# Helical minibinder against 2-amino-4-deoxychorismate dehydrogenase

This site on 2-amino-4-deoxychorismate dehydrogenase from Methanobacteriaceae poses a problem of mixed chemistry. Hydrophobic side chains lie among charged ones, spread over helices, loops and a strand, and a binder has to complement both kinds. The binder here has 68 residues and presents two helices joined by a loop. All structures and binding outcomes are computed from models of the complex, and none is measured.

Target sequence: MNVLGINTSPRELSNVKIALEAALDAASAKGAETEIVDVNKLTITPCQGDNYCKEHDSECALNDDMQDIYQKIEEADGIILASPIYFCDVNAQAKLVIDRLYSYFMNPKYAELFSNKKVSIIATNGAAPLEAFEGSLNTQMAAFEVLGFKTGDIINLDDNNVPGAINDKEEQLQKARDLGENLI

Starting binder: NRRKAEIKAEYERLGMQILRQLLSELAEGFKLGMNSPESKRLRNEAIDKFARQLIRITAEEKRFLAEN

Structure prediction before any mutation:
Amino acid sequence: MNVLGINTSPRELSNVKIALEAALDAASAKGAETEIVDVNKLTITPCQGDNYCKEHDSECALNDDMQDIYQKIEEADGIILASPIYFCDVNAQAKLVIDRLYSYFMNPKYAELFSNKKVSIIATNGAAPLEAFEGSLNTQMAAFEVLGFKTGDIINLDDNNVPGAINDKEEQLQKARDLGENLI
Amino acid sequence: NRRKAEIKAEYERLGMQILRQLLSELAEGFKLGMNSPESKRLRNEAIDKFARQLIRITAEEKRFLAEN
């Protein structure tokens, strides 16, 4: 069982990455192999809307670091998207990846492949009630669901503006661990 | 040719129909709470149905295009 963590935070001591690591450690304790992709260290061009993928069996024409992510998604059994909330939604780095997944949309080969995979979302925010961004997060989960992925958990971890703050929030770390265990 | 274009248009319409059904079912599921077991069950059932329908109609389209 392989679990892929997609970390979209650009920050060094990232609360959402710490939560992601806790989730992956819990999945690993149950026998999963785990991997993290740090999106901020990658070069990913925004989708150009050229529809090349629709004429080439879901292959994107852009030869950048997203090609590695495509391979890892196709190989994974579980996926965790970890993104801070920037201005009411997942951050731009997350949307870069999500937009490029449009290549898979409406291709039955990938709808079938993805039906054996589960996606969960971990978000962090600074000052909002836990459900404040439920609509935004549901929308991003639906983007994966229309590709064929099964739905996992969505958690939003409040009061995490200060770098590293989540290390003192055992209840939140346990929610992340539970999310990781539920992917297995 | 015109017959192939008509087949492609019909199957695009069918694809949009099954997509609209999926999106409606996902929206209903989210109303039950994004992490509730019932919400996840209903959404996963809708996703499975969508995948089966997409596979079926794409195979039908391919067969009709090959025959014409």
């Amino acid at each position: 069982m392989n679990v892929l963590g997609i970390n979209t935070s650009p920050r060094e001591l990232s609360n959402v990455k710490i939560a992601l690591e806790a989730a992956l450690d819990a999945a690993s304790a149950k026998g999963a192999e785990t991997e993290i992709v740090d999106v901020n260290k990658l070069t990913i061009t925004p989708c150009q809307g050229d529809n090349y993928c629709k004429e080439h069996d879901s292959e994107c024409a852009l030869n950048d670091d997203m090609q590695d992510i495509y391979q890892k998604i196709e190989e994974a059994d579980g996926i965790i998207l970890a993104s801070p909330i920037y201005f009411c939604d997942v951050n731009a780095q997350a949307k870069l990846v999500i937009d490029r997944l449009y290549s898979y949309f409406m291709n039955p080969k990938y709808a079938e492949l993805f039906s054996n995979k589960k996606v969960s979302i971990i978000a962090t925010n600074g000052a909002a009630p836990l459900e404040a961004f439920e609509g935004s997060l549901n929308t991003q989960m639906a983007a994966f669901e229309v590709l064929g992925f099964k739905t996992g958990d969505i958690i939003n971890l409040d009061d995490n503006n200060v770098p590293g703050a989540i290390n003192d929030k055992e209840e939140q770390l346990q929610k992340a661990r539970d999310l990781g265990e539920n992917l297995i | 040719n015109r017959r192939k274009a008509e087949i492609k248009a019909e199957y695009e319409r069918l694809g949009m129909q099954i997509l609209r059904q999926l999106l409606s079912e996902l929206a209903e599921g989210f109303k039950l709470g994004m992490n509730s077991p019932e919400s996840k069950r209903l959404r996963n059932e809708a996703i499975d149905k969508f995948a089966r329908q997409l596979i079926r109609i794409t195979a039908e389209e391919k067969r009709f295009l090959a025959e014409n």

Each mutant is built on and compared with the best design so far, called the current lead.

## The contact faces of the two helices

Applied to the starting design, Leu26Tyr/Lys40Met strongly disfavors predicted binding. Binder Leu26, in the first helix, packs against target Glu145. Lys40, in the second, rests on target Thr151 and forms a salt bridge with Asp153. The mutant cannot be placed reliably on the target. Methionine cannot keep the salt bridge and tyrosine adds bulk, but their effects cannot be separated here.

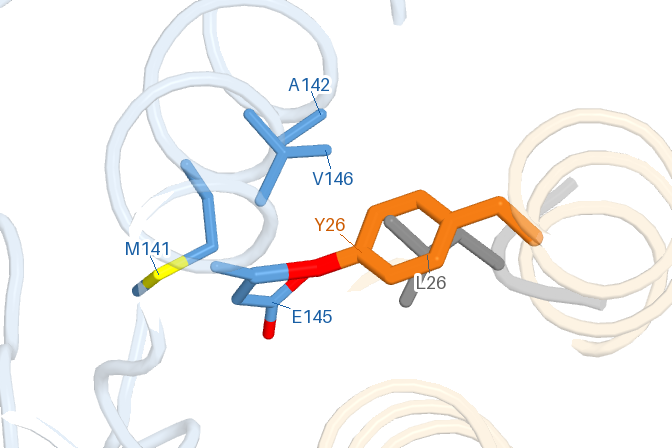
Leu26Tyr near target Met141, Ala142, Glu145 and Val146, with the old side chain gray, the new one orange and target residues blue. Here and below, any dashes link polar atoms that lie close in one sampled model; the text goes by what most predictions agree on, which may be fewer bonds.

For mutant Leu54Trp, predicted binding is greatly diminished. Leu54, in the binder's second helix, lies against target Met106 and Pro108. With tryptophan, no dependable binding mode emerges, perhaps because the rigid indole is too large for a surface that suits leucine.

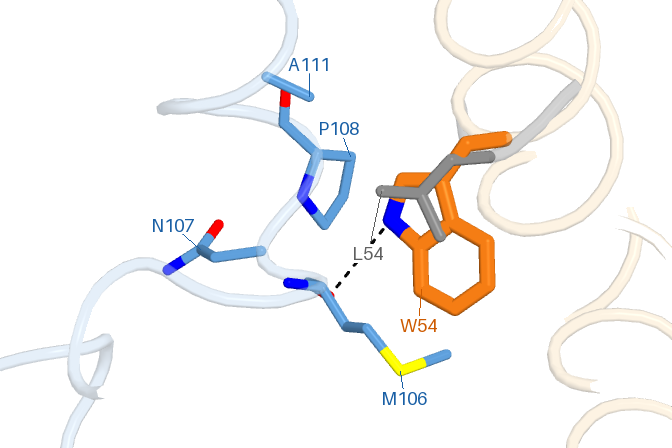
Leu54Trp beside target Met106, Asn107, Pro108 and Ala111.

If Asp48Phe were made, binding would probably be severely compromised. Asp48, also in the second helix, forms a salt bridge with target Lys150. Phenylalanine offers that lysine no counter-charge, a likely reason why the modelled complex becomes uncertain.

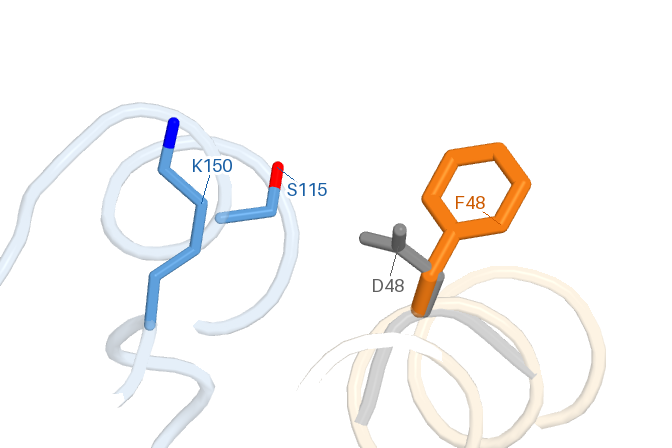
Asp48Phe with target Ser115 and Lys150.

Applied to the current lead, still the starting design, Leu26Ser strongly disfavors computed binding. The leucine's packing on target Glu145 gives way to an unresolved binding mode. Small, polar serine presumably cannot cover the glutamate's aliphatic stem or support the binder's own helix packing as leucine does.

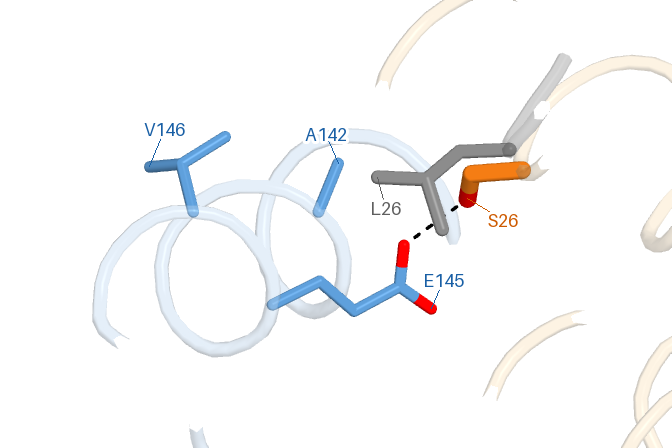
Leu26Ser near target Ala142, Glu145 and Val146.

Mutant Leu54Tyr shows sharply diminished binding in the prediction. The tyrosine keeps leucine's contacts with target Met106 and Pro108, reaches Asn107 and hydrogen-bonds to the Met106 backbone, while binder Ile55 loses Pro108. These contacts do not explain so large a drop. Taken with tryptophan, the result suggests that a large ring fits poorly here, even one that adds a hydrogen bond.

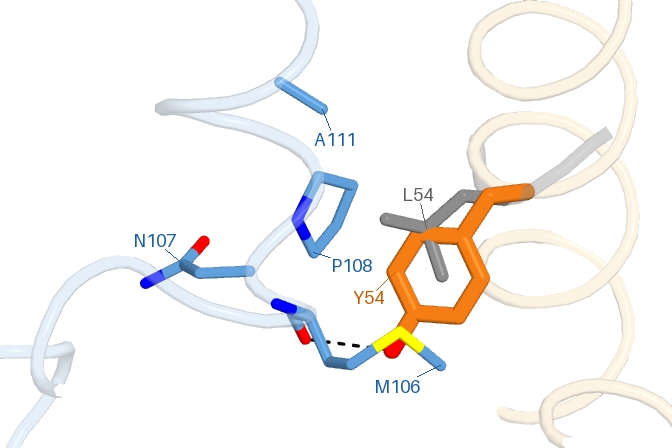
Leu54Tyr alongside target Met106, Asn107, Pro108 and Ala111.

With Phe50Ile, binding would probably be badly compromised. Phe50, in the binder's second helix, packs on target Met106, a favorable pairing of aromatic ring and sulfur-bearing side chain. The isoleucine mutant has no trustworthy placement, so hydrophobicity alone appears insufficient.

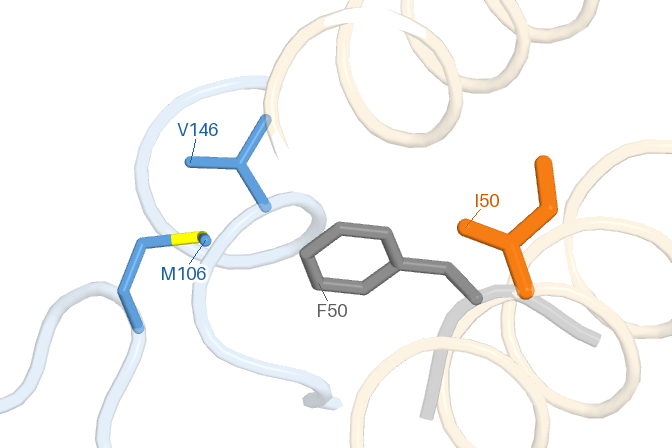
Phe50Ile with target Met106 and Val146.

Applied to the current lead, Phe50Val heavily disfavors predicted binding. The ring's contact with target Met106 again gives way to an uncertain complex. Valine and isoleucine are both shorter than phenylalanine and β-branched, which suggests that this position needs the ring's reach or flat face.

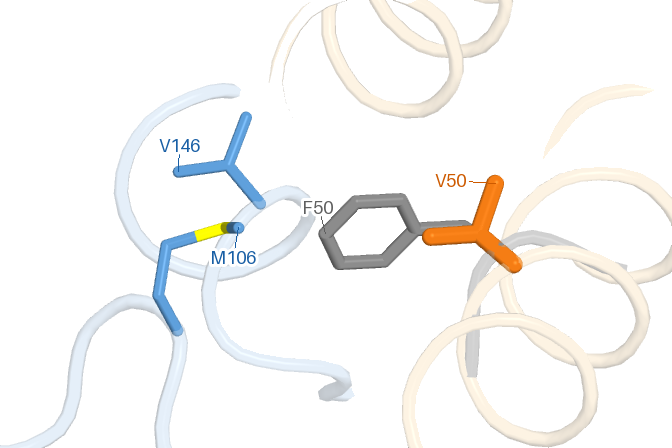
Phe50Val with target Met106 and Val146.

## The connecting loop and its flanks

In mutant Met34Leu, modelled binding is diminished. Met34, in the binder's loop, packs on target Glu134, Asn138 and Ile154. Leucine keeps Glu134 and Ile154 but trades Asn138 for Leu130. Nearby, binder Phe30 loses Met141, Asn35 stops packing on Ile154, and Lys40 loses Thr151. Leucine may seat the loop differently, loosening its neighbors without offering anything to the polar target residues.

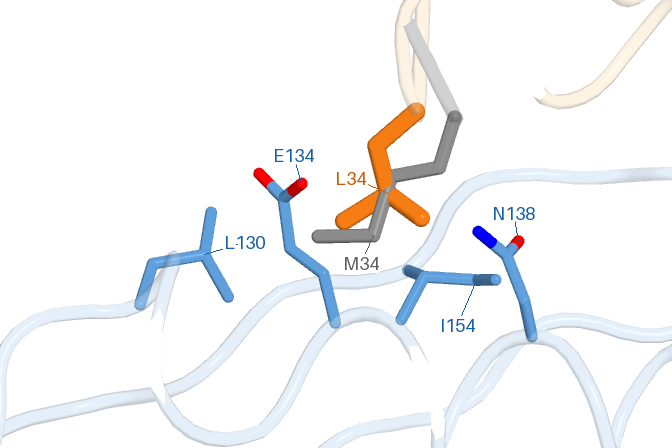
Met34Leu among target Leu130, Glu134, Asn138 and Ile154.

If Leu26Phe were introduced, binding would likely be severely compromised. Where leucine packs on target Glu145, the ring yields no credible arrangement of the complex. Both smaller serine and larger phenylalanine fare badly, pointing to a need for leucine's size and shape. Ring bulk may therefore have contributed to the Leu26Tyr/Lys40Met result too.

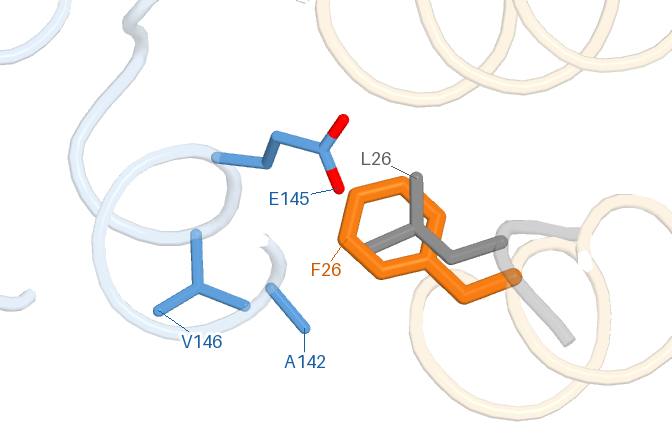
Leu26Phe near target Ala142, Glu145 and Val146.

Applied to the current lead, Phe30Arg favors predicted binding and is carried forward. Phe30, late in the binder's first helix, packs on target Asn138 and Met141, whereas arginine keeps only Asn138. Binder Lys40 gains contact with Gly152, and Asn35 stops packing on Ile154. The contacts do not account well for the gain. A positive charge may suit a region containing target Glu134 and Glu145, although Arg30 forms no steady salt bridge.

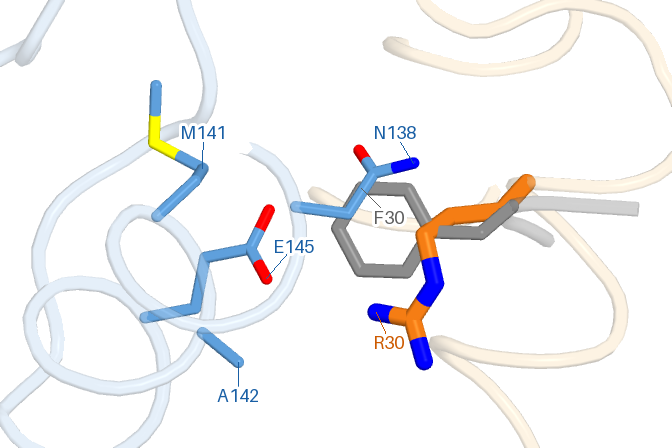
Phe30Arg with target Asn138, Met141, Ala142 and Glu145.

For mutant Lys40Asn/Arg43Tyr, computed binding is greatly diminished. In the current lead, these second-helix residues form salt bridges, Lys40 with target Asp153 and Arg43 with Glu145. The shorter asparagine only grazes Thr151, Gly152 and Asp153, while tyrosine packs on Thr151. Both bridges disappear, as does a hydrogen bond from binder Asn44 to Thr151. Lost charge pairing is the likely cause, though neither substitution is tested alone.

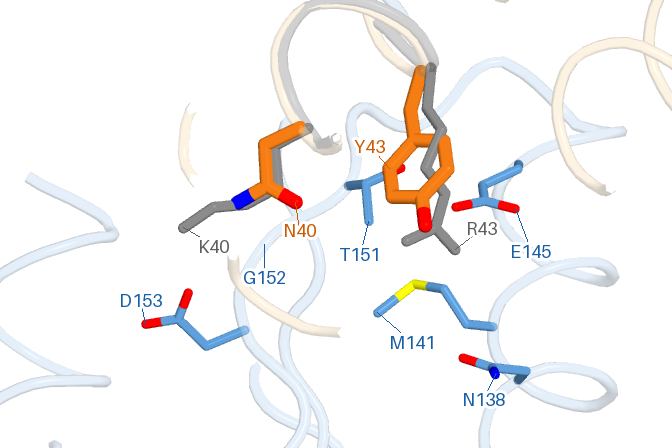
Lys40Asn/Arg43Tyr with target Glu145, Thr151, Gly152 and Asp153.

If Met34Thr were made, binding would probably be improved, and this mutant becomes the current lead. Threonine retains methionine's packing on target Glu134 and Ile154 and adds hydrogen bonds to Glu134 and Asn138. Its hydroxyl can serve the polar residues while its methyl group supplies nonpolar surface, a combination that neither methionine nor leucine offers.

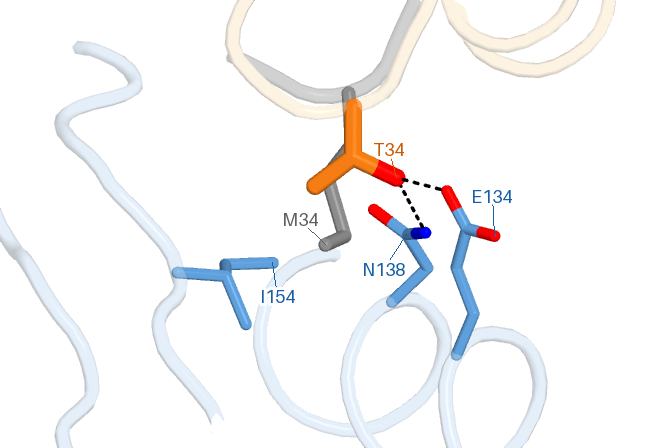
Met34Thr with target Glu134, Asn138 and Ile154.

## The N-terminal portion and the middle of the second helix

Applied to the current lead, Ser24Ala is roughly binding-neutral in the prediction and is not kept. Neither residue at this position in the binder's first helix touches the target consistently. Alanine's greater helix propensity brings no evident benefit.

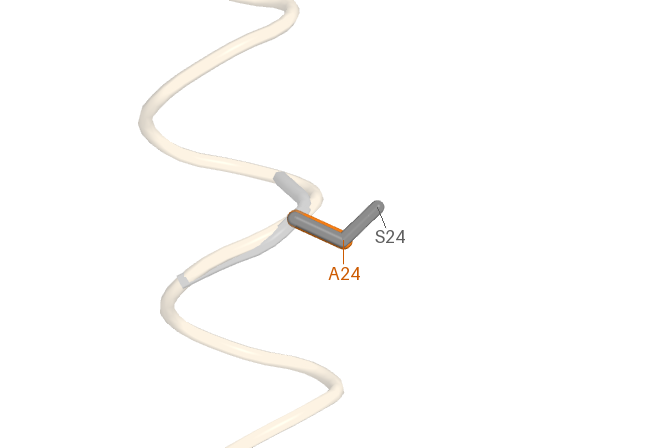
Ser24Ala, with no target residue close enough to draw.

In mutant Lys8Arg, predicted binding is essentially preserved, and the current lead stays unchanged. The substitution keeps a positive charge early in the first helix, where neither side chain makes lasting contact with the target.

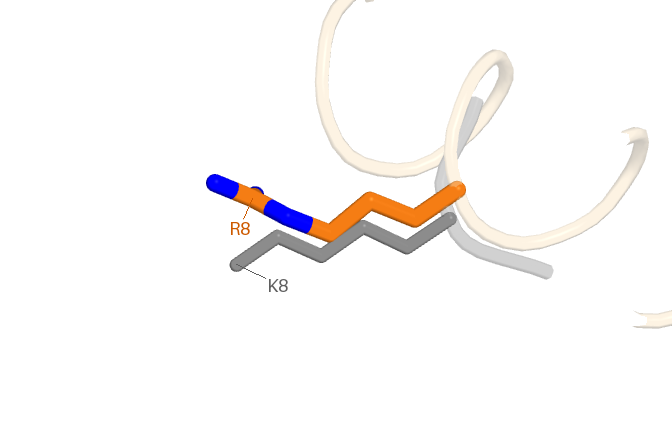
Lys8Arg, with no target residue within drawing range.

With Asn1Ser/Ala51Val, binding would probably be improved, and both substitutions are kept. The binder's first residue has no persistent target contact in either form. In the second helix, Ala51 touches only target Ala111, while valine also reaches Glu112 and Ser115. Binder Ile55 loses Pro108. Fuller packing by valine is the more plausible source of the gain, but no mutant isolates it.

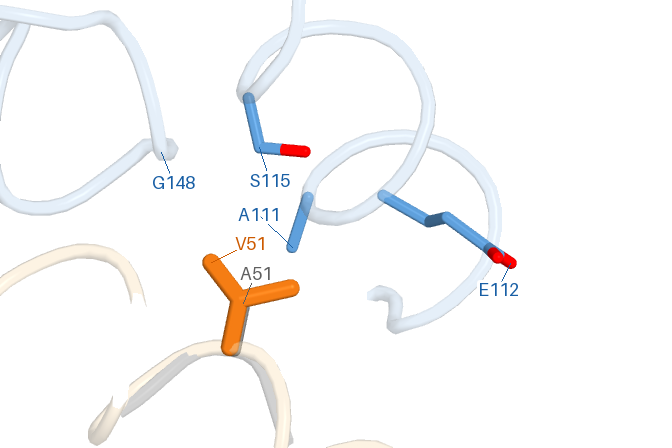
Ala51Val beside target Ala111, Glu112, Ser115 and Gly148.

## The complete interface

The best design overall carries Asn1Ser/Phe30Arg/Met34Thr/Ala51Val. Its predicted binding is far better than that of the starting design, and its interface is modelled with confidence.

Final binder: SRRKAEIKAEYERLGMQILRQLLSELAEGRKLGTNSPESKRLRNEAIDKFVRQLIRITAEEKRFLAEN

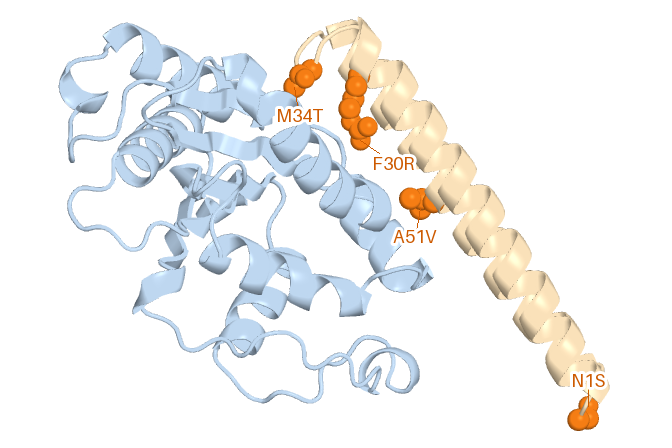
The final complex, with the target pale blue, the binder pale orange and side chains that differ from the start shown as orange spheres.

The predictions favor a closely fitted hydrophobic face: binder Leu26 on target Glu145, the Phe50 ring on Met106, and Leu54 on Met106 and Pro108. Valine at 51 appears to suit the surface around target Ala111. Binder Leu19, Leu22, Ile47, Ile55 and Thr58 complete the packing but are never varied.

Beside this face, the predictions favor complementary charges, with binder Asp48 paired to target Lys150, Lys40 to Asp153 and Arg43 to Glu145. The evidence for the latter two comes only from double mutants. Binder Asn35 and Asn44, both untested, hydrogen-bond to the target backbone at Ile154 and Thr151. Near target Glu134 and Asn138, the preference is for polar residues: a small hydrogen-bonding threonine at binder position 34 and arginine at 30.

The models argue against aromatic rings at binder positions 26, 48 and 54, serine at 26, β-branched aliphatic residues at 50, leucine at 34, and removing the charges at 40 and 43 together. Conservative substitutions at 8 and 24, away from the target, make little predicted difference.